An exposed phenylalanine is the landmark of this site: a greasy aromatic ring on a strand whose neighbors are mostly polar or charged, with several arginines and a lysine among them. It belongs to a DUF1934 domain-containing protein from Oscillospiraceae, the target here, and the binder is a nanobody, a single antibody domain that reaches its target mainly through three loops, CDR1, CDR2 and CDR3. Every structure and every binding outcome below was computed, and none was measured in a laboratory.

Target sequence: METNAWITLSGRQTVDGEDDNFELTTAGRYLKRDGRFYVSYEGSEITGYDNTTTTLKIKDDYVSMIRFENGGGASQMVFEANKQYTGIYRTPYGSLSVDVYTNEMRVDVDDSGGEVELDYFVQLNDSDPVRNNLHVYIRKVENQ
Starting binder sequence: EVQLVESGGGLVQAGGSLRLSCVASGITFDDDNYAWYRQPPGNERDWVATIGILVIRYADSVKGRFTVSRDNAKNTLYLQMNSLEPEDTATYYCWDFKNDIWGQGTLVTVSS

Computed backbone of the complex, before any changes:
Amino acid sequence: METNAWITLSGRQTVDGEDDNFELTTAGRYLKRDGRFYVSYEGSEITGYDNTTTTLKIKDDYVSMIRFENGGGASQMVFEANKQYTGIYRTPYGSLSVDVYTNEMRVDVDDSGGEVELDYFVQLNDSDPVRNNLHVYIRKVENQ
Amino acid sequence: EVQLVESGGGLVQAGGSLRLSCVASGITFDDDNYAWYRQPPGNERDWVATIGILVIRYADSVKGRFTVSRDNAKNTLYLQMNSLEPEDTATYYCWDFKNDIWGQGTLVTVSS
């Protein structure tokens, strides 16, 4: 499927009181299928995820994010407000699990695009949780 | 309950073609992500291709020669292999990312 949307990504990760921010607009793919919206985009060095493809599956207030890397590794996280899910990074050689707690989430998408906003914490084992804020703005391109 | 079964492997001459199938059962096939891997004799498993809803990625070594596809109605993943080379000789596995499940593999032998 060829790109049919512009995806604006804004992110902030807070570690030890220090913020690391990014903003990027990139071409992506957006479609509706079986009552769900799917958006995908290529990562870059600006986002810290170069050589990846990220797909969000959006159904009401339930968001699944999967990120594929070269070499076959992939990660998946699930977001639902005020809930904790196990996030997974998997390769043929092993898997790593993290706790993903979604503090707040907003989903407002339709056939022309919209936005997804995620405020969540990621925690590996007994380490301090890392707070993440991600805003995904989607604008489907009309071909004239 | 959850199973992946590969088929379609065999002996083929260099330059030939072969189509592998991976049939999934006991899972929700149409919203999951799958990959093909291969394990050459005496070596580790190498990534070949990945397919999801909006994602198709290939290893550099197979781009332009291999095509991954899926038929959701049949719960089947395909790998079409063209212009086969002796270096493509391996056991080919499909992998279900969501469930972390592998098939038993299907052997492809490419003779020179």
């Amino acid at each position: 499927m060829e790109t049919n949307a512009w995806i604006t990504l804004s992110g902030r990760q807070t570690v030890d009181g220090e913020d690391d921010n990014f903003e990027l607009t990139t071409a992506g793919r957006y479609l509706k299928r079986d009552g769900r919206f799917y958006v995908s985009y290529e990562g870059s060095e600006i986002t810290g995820y170069d050589n990846t493809t990220t797909t969000l599956k959006i159904k009401d207030d339930y968001v699944s994010m999967i990120r594929f890397e070269n070499g076959g590794g992939a990660s998946q996280m699930v977001f639902e407000a005020n809930k904790q899910y196990t996030g997974i990074y998997r390769t043929p050689y092993g898997s790593l699990s993290v706790d993903v707690y979604t503090n707040e989430m907003r989903v407002d998408v339709d056939d022309s695009g919209g936005e997804v906003e995620l405020d969540y914490f990621v925690q590996l084992n007994d380490s301090d949780p890392v707070r993440n804020n991600l805003h995904v703005y989607i604008r489907k391109v009309e071909n004239q | 309950e959850v199973q992946l079964v590969e088929s379609g492997g065999g002996l083929v001459q260099a330059g030939g073609s072969l189509r592998l199938s991976c049939v999934a059962s006991g899972i929700t096939f149409d919203d999951d992500n799958y990959a093909w891997y291969r394990q050459p004799p005496g070596n580790e498993r190498d990534w070949v291709a990945t397919i999801g809803i909006l994602v198709i990625r290939y290893a550099d070594s197979v781009k332009g020669r291999f095509t991954v596809s899926r038929d959701n109605a049949k719960n089947t993943l395909y790998l079409q292999m063209n212009s086969l080379e002796p270096e493509d000789t391996a056991t080919y596995y499909c992998w279900d990312f969501k469930n972390d499940i592998w098939g038993q593999g299907t052997l492809v032998t490419v003779s020179s």

Residues are numbered sequentially along each chain, not by an antibody scheme. The landmark is the target's F68. In the starting model, the binder's N33 (CDR1), T50 and V55 (both CDR2) all rested against it. Nearby in CDR2, the binder's L54 covered the target's R29, L31, Y38, V39 and S40, while R57 formed a salt bridge with the target's E42. In CDR1, the binder's D31 paired with the target's K57. In CDR3, the binder's F97 lay over the target's I66, A74, Q76 and R90, and D100 formed a salt bridge with that same R90. Framework residues Y37, R45, W47 and W102 held the target around G72 and P92. This starting design was the first running best, and each step changed one or two residues of whichever design held that place.

The first step assessed L54->V in CDR2; the binder was predicted to perform like the running best. The leucine had touched five target residues, and the valine kept only L31 and Y38. The neighboring I53 gained a backbone hydrogen bond to the target's R33, which may have offset the loss. Valine is smaller but still greasy, which probably suited L31. The running best stayed as it was.

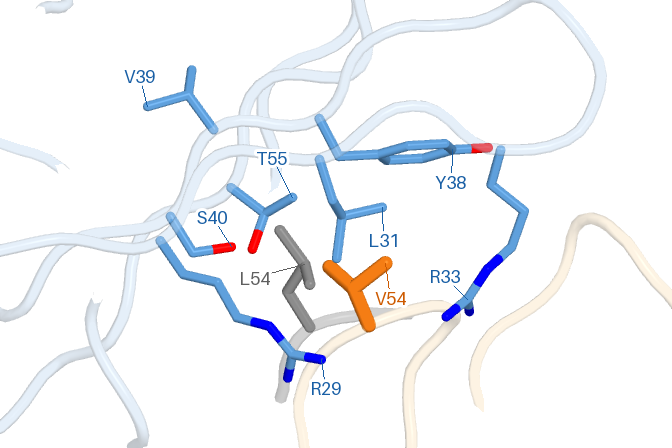
The L54->V mutation, with the old side chain in gray, the new one in orange and target residues including R29, L31, Y38 and S40 in blue. Throughout, dashed lines are the polar contacts of just the one model drawn; the text counts only contacts that most of the models share.

The next step paired I53->T with L54->F, and together these neighboring CDR2 mutations were predicted to make binding weaker. T53 still touched the target's Y38, as isoleucine had, and F54 kept most of leucine's contacts while adding M1. Elsewhere, the binder's D31 lost its salt bridge with K57 and V55 came away from F68. The bulkier phenylalanine may have disturbed its surroundings, though the pair cannot be separated. Neither mutation was kept.

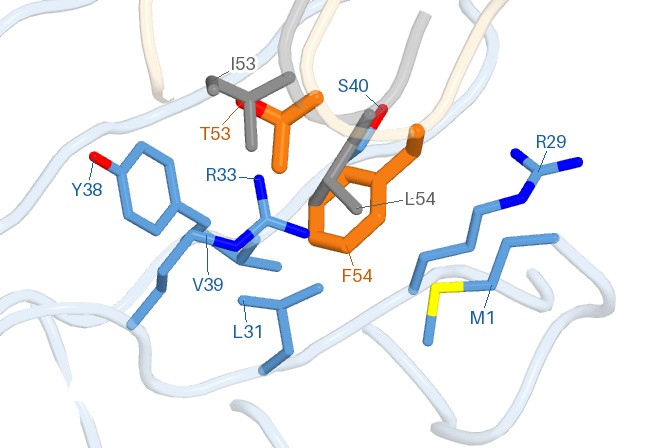
The I53->T and L54->F mutations beside the target's M1, R29, L31, R33, Y38 and S40.

L54->A plus F97->V vs. the running best: much weaker, by prediction. This step trimmed a large side chain in CDR2 and another in CDR3. A54 retained only a backbone hydrogen bond to the target's R29, and V97 only the backbone one to R90, so both side chains lost their contacts. The likely reason is lost greasy surface, but the step does not say which position cost more. The running best was unchanged.

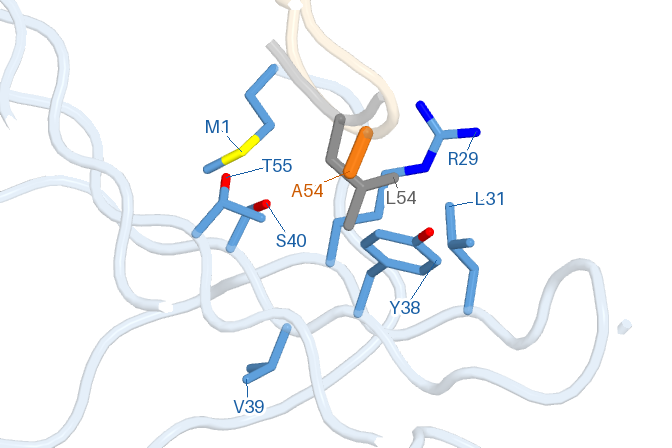
The L54->A mutation beside the target's M1, R29, L31, Y38, V39 and S40.

With V55->P in CDR2 and F97->L in CDR3, there was reason to expect much weaker binding to the target. V55 had touched the target's T53 and F68, and F97 had covered I66, A74, Q76 and R90. The model did not place either new side chain reliably, so there were no contacts with which to explain the drop. Proline does stiffen a backbone, and leucine lacks an aromatic ring, but either could be to blame. Both were dropped.

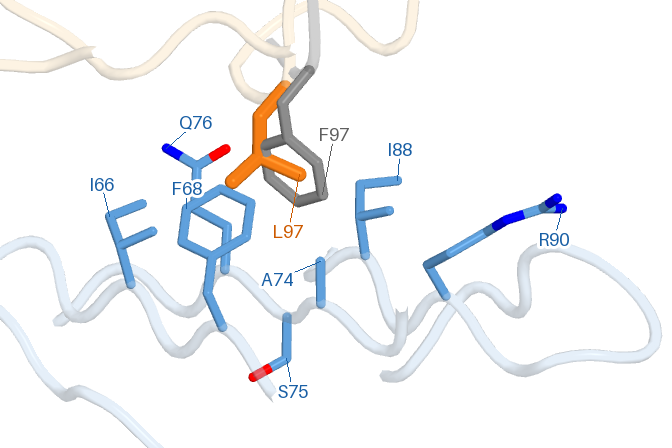
The F97->L mutation beside the target's I66, F68, A74, Q76, I88 and R90.

Benchmarked against the running best, the I53->Y variant was predicted to rank lower for binding. This CDR2 position had held an isoleucine against the target's Y38. The tyrosine kept that contact and added R33, yet its neighbor L54 lost V39. More contact at position 53 therefore did not bring a better prediction; perhaps the larger, more polar side chain fitted less comfortably. Isoleucine stayed.

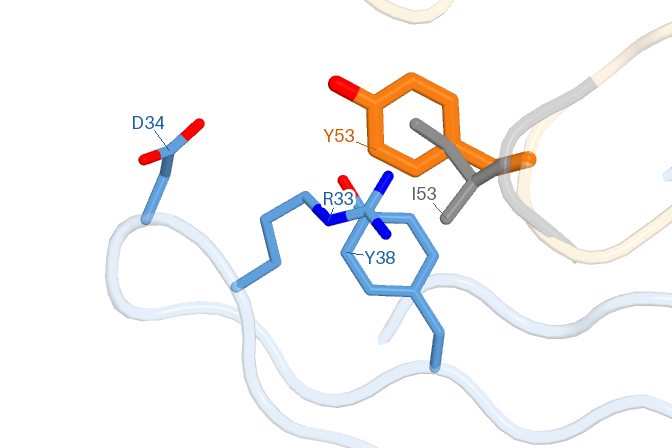
The I53->Y mutation beside the target's R33, D34 and Y38.

The binder bearing R57->Y was predicted to stick to the target worse than the running best. R57, at the end of CDR2, had made a salt bridge with the target's E42 and hydrogen bonds to T53 and N70. Y57 instead lay against F68, E69 and N70, with a hydrogen bond to the backbone of N51. Tyrosine carries no positive charge to answer E42, which probably explains the loss. The arginine remained.

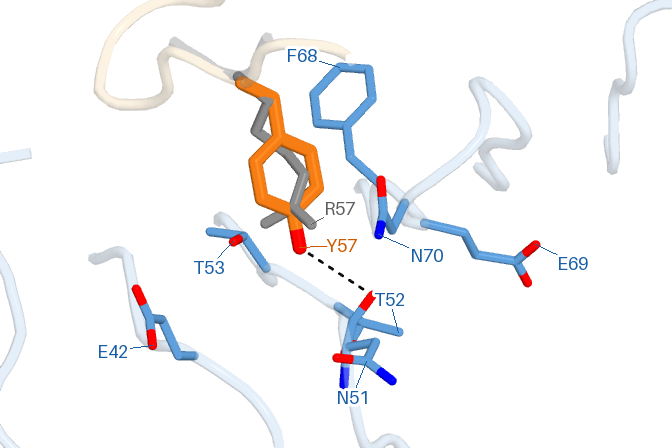
The R57->Y mutation beside the target's E42, N51, T53, F68, E69 and N70.

R57->Y was then assessed again, this time with F97->L; the binder was predicted to underperform the running best by a wide margin. As before, Y57 had no salt bridge with the target's E42. In CDR3, L97 kept only a contact with F68, losing I66, A74, Q76 and R90. Because R57->Y alone had brought a smaller predicted drop, the extra loss points to F97->L, probably through the missing aromatic ring. The running best still stood.

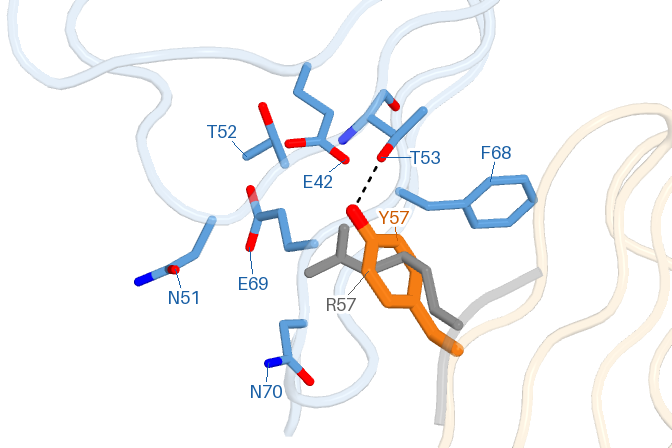
The R57->Y mutation, from the variant that also carried F97->L, beside the target's E42, T53, F68 and N70.

L54->S in CDR2 and W95->Q in CDR3 were together predicted to make binding much weaker. Leucine had covered a patch around the target's L31 and Y38, and tryptophan had lain against R90. Neither replacement settled into a dependable position in the model, so contacts cannot account for the result. Both mutations swapped a greasy side chain for a smaller polar one, a plausible shared cause. Neither went forward.

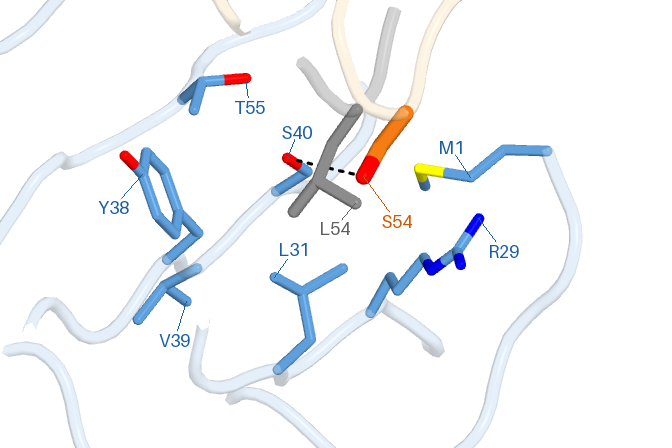
The L54->S mutation beside the target's M1, R29, L31, Y38, V39 and S40.

I53->F plus R57->N vs. the running best: weaker, according to the prediction. Both lie in CDR2. F53 gained contacts with the target's L31 and R33 while keeping Y38, but N57 held only a hydrogen bond to T53, and the binder's V55 left F68. Asparagine is shorter than arginine and uncharged, so losing the salt bridge with E42 probably mattered, though the phenylalanine may have contributed. The running best did not change.

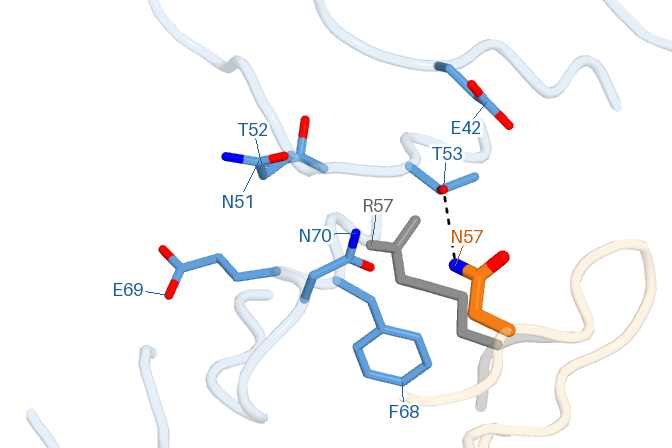
The R57->N mutation beside the target's E42, N51, T53, F68, E69 and N70.

For V55->H, in the middle of CDR2, there was reason to expect binding neither stronger nor weaker. The histidine touched the same two target residues as the valine had, T53 and F68. That unchanged footprint fits the level prediction, and it suggests that this position does not insist on a purely greasy side chain. With no gain to keep, valine stayed in the running best.

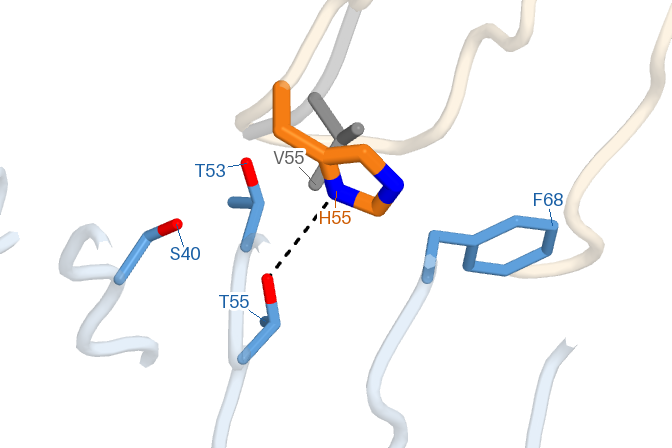
The V55->H mutation beside the target's S40, T53, T55 and F68.

Benchmarked against the running best, the variant with L54->P and F97->S was predicted to rank far lower for binding. The old leucine had covered the target's residues from R29 to S40, and the old phenylalanine those around R90. The model was unsure where either new side chain went, leaving the cause open. Serine is small and polar, a poor stand-in for an aromatic ring, but proline may have done harm as well. Both were set aside.

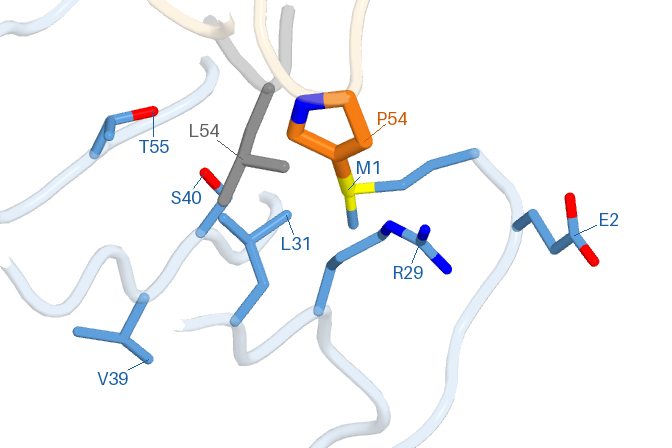
The L54->P mutation beside the target's M1, E2, R29, L31, V39 and S40.

The binder bearing V55->G and D100->F was predicted to stick to the target much worse than the running best. V55 had touched the target's T53 and F68 from CDR2, while D100, in CDR3, had paired with R90. Again the new residues had no trustworthy placement. Glycine offers no side chain and phenylalanine no negative charge for R90, so either change, or both, could be responsible. The running best was kept.

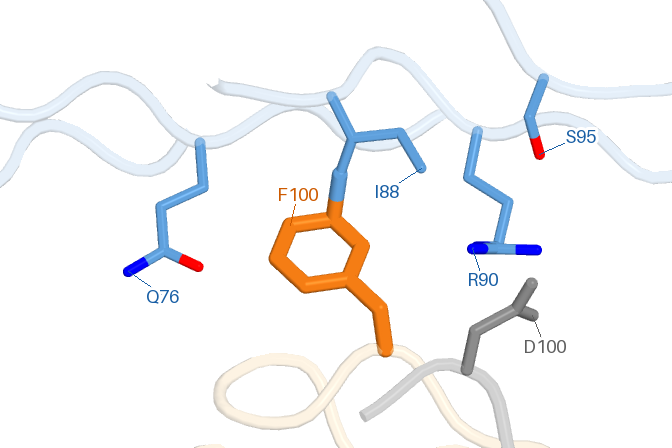
The D100->F mutation beside the target's Q76, I88, R90 and S95.

A gentler pair, I53->L in CDR2 with D100->N in CDR3, was assessed next; the binder was predicted to perform like the running best. L53 touched the target's R33 as well as Y38. N100 still lay against R90 but, being neutral, no longer formed a salt bridge. Both swaps preserved size closely, which may be why little changed, though a small gain and a small loss could also have cancelled. Neither was adopted.

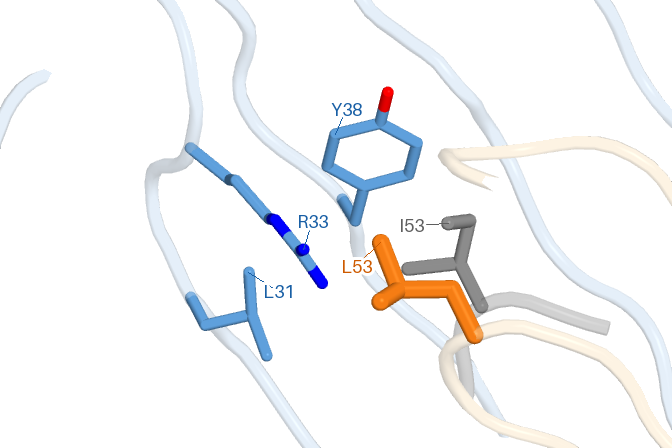
The I53->L mutation beside the target's L31, R33 and Y38.

D31->N, in CDR1, was predicted to make binding weaker. The aspartate had formed a salt bridge with the target's K57. The asparagine turned to R33, Y38 and D34 instead, and although the binder's D32 took up the bond with K57, V55 left F68 and F97 lost its backbone hydrogen bond to R90. Removing a negative charge beside the target's basic residues is the likeliest reason. The aspartate stayed.

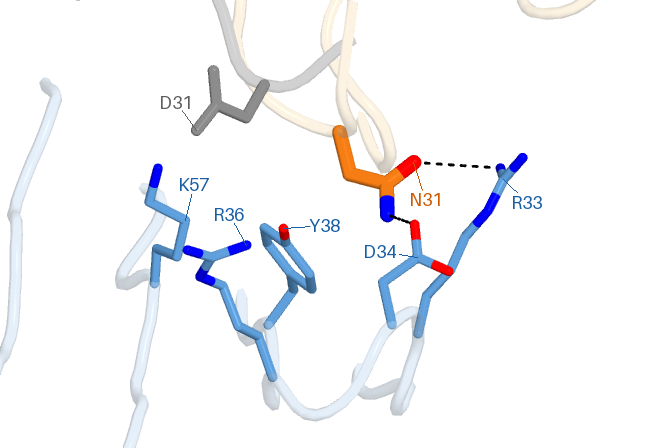
The D31->N mutation beside the target's R33, D34, R36, Y38 and K57.

V55->D in CDR2 plus K98->F in CDR3 vs. the running best: stronger, by prediction. D55 formed a salt bridge with the target's R29 and a hydrogen bond to S40, and kept T53 while giving up F68. K98 had made almost no contact; F98 lay against I66 and Q76, with a backbone hydrogen bond to R90. An acid facing an arginine and an aromatic ring on a greasy neighbor both make sense, but the credit cannot be divided. Both mutations were carried forward in a new running best.

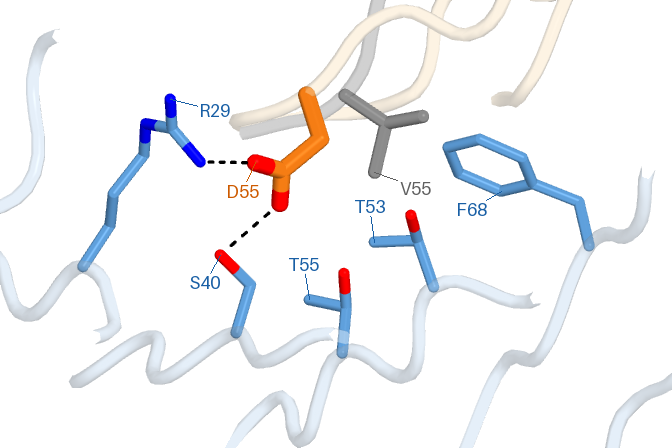
The V55->D mutation beside the target's R29, S40, T53, T55 and F68.

On that new background, there was reason to expect that T50->A made binding to the target much weaker. T50 opens CDR2 beside the target's F68, and the alanine still touched that ring. Farther off, the binder's D31 lost a salt bridge with R33 and D55 its hydrogen bond to S40. Alanine is smaller and lacks threonine's hydroxyl, but the contacts do not fully explain so large a predicted drop. Threonine stayed.

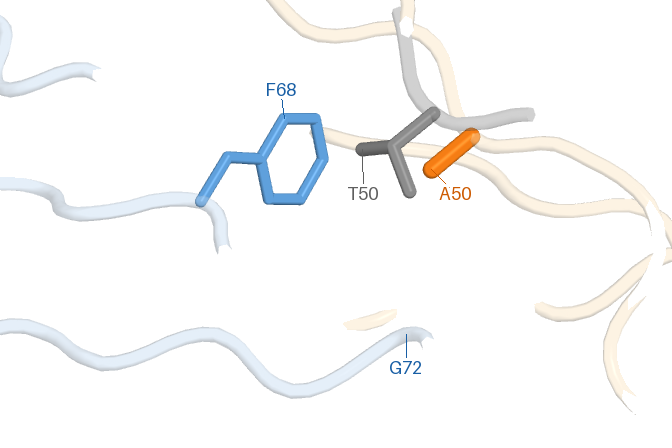
The T50->A mutation beside the target's F68 and G72.

Benchmarked against the running best, the variant with G52->Y and I53->L, both in CDR2, was predicted to rank lower for binding. G52 had made hardly any contact, whereas Y52 reached the target's T55, I66 and F68. In exchange, the binder's D30 lost a backbone hydrogen bond to R33, and D31 lost its salt bridge there. A tyrosine is far bulkier than glycine and may have pushed CDR1 out of place, though I53->L was also present. Neither was kept.

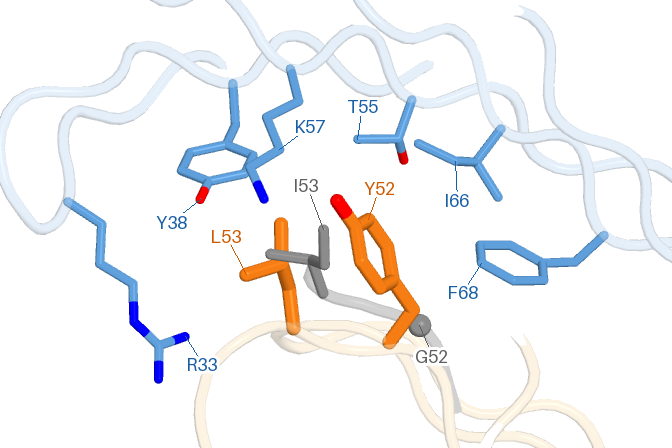
The G52->Y and I53->L mutations beside the target's R33, Y38, T55, K57, I66 and F68.

The binder bearing D30->G was predicted to stick to the target better than the running best. D30, in CDR1, had made a backbone hydrogen bond to the target's R33, but its negative charge lay close to that of D34. The glycine made no lasting contact of its own, while D31 now touched Y38 and I53 reached T55. Relief from the clash of like charges is the probable reason. This mutation joined V55->D and K98->F in the running best.

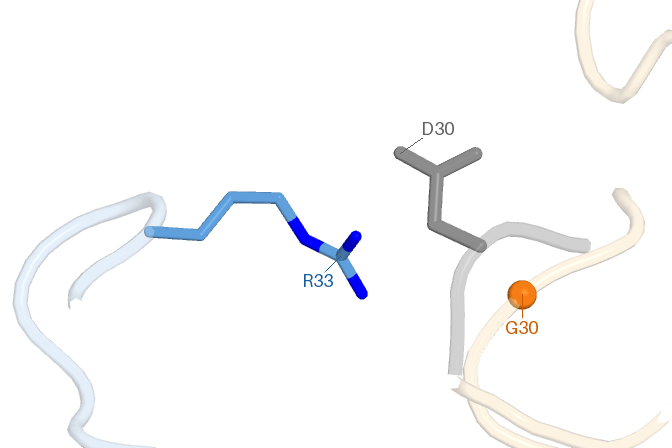
The D30->G mutation beside the target's R33.

That design, with D30->G, V55->D and K98->F, finished as the overall best, and its binding was predicted to be far stronger than that of the starting binder.

Final binder sequence: EVQLVESGGGLVQAGGSLRLSCVASGITFGDDNYAWYRQPPGNERDWVATIGILDIRYADSVKGRFTVSRDNAKNTLYLQMNSLEPEDTATYYCWDFFNDIWGQGTLVTVSS

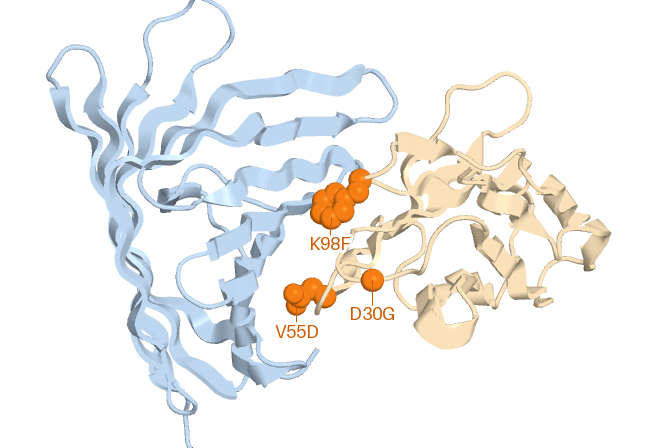
The whole final complex, with the target in pale blue, the binder in pale orange and the side chains that differ from the start as orange spheres.

What this target wants, as far as the predictions go, is a binder that matches its charges and covers its greasy spots. In CDR1, they favor an acid at position 31, where the final model pairs it with the target's R33 and K57, and no acid at position 30, close to D34. In CDR2, they favor keeping T50, an aliphatic side chain at 53, and leucine or valine at 54; alanine, serine, proline and phenylalanine at 54 all appeared in weaker-predicted variants, though always with a second mutation. Position 55 tolerated histidine and took aspartate in a successful pair; the final model keeps that aspartate's hydrogen bond to S40 but not its salt bridge with R29. Arginine suits position 57, among polar target residues, better than tyrosine did, and probably better than asparagine.

In CDR3, the predictions favor phenylalanine at 97, against A74, Q76 and R90, since every replacement came in a variant predicted to be much weaker. They also favor an aromatic at 98, though its benefit was never separated from that of D55. W95 looks worth keeping, on the evidence of one double mutant. At position 100, asparagine was tolerated alongside I53->L, so the salt bridge with R90 may not be essential. The things to avoid are negative charge beside D34, lost charge beside K57 or E42, cutting the greasy side chains at 54 and 97 down to very small ones, and assuming that a larger residue with more contacts will earn a stronger prediction.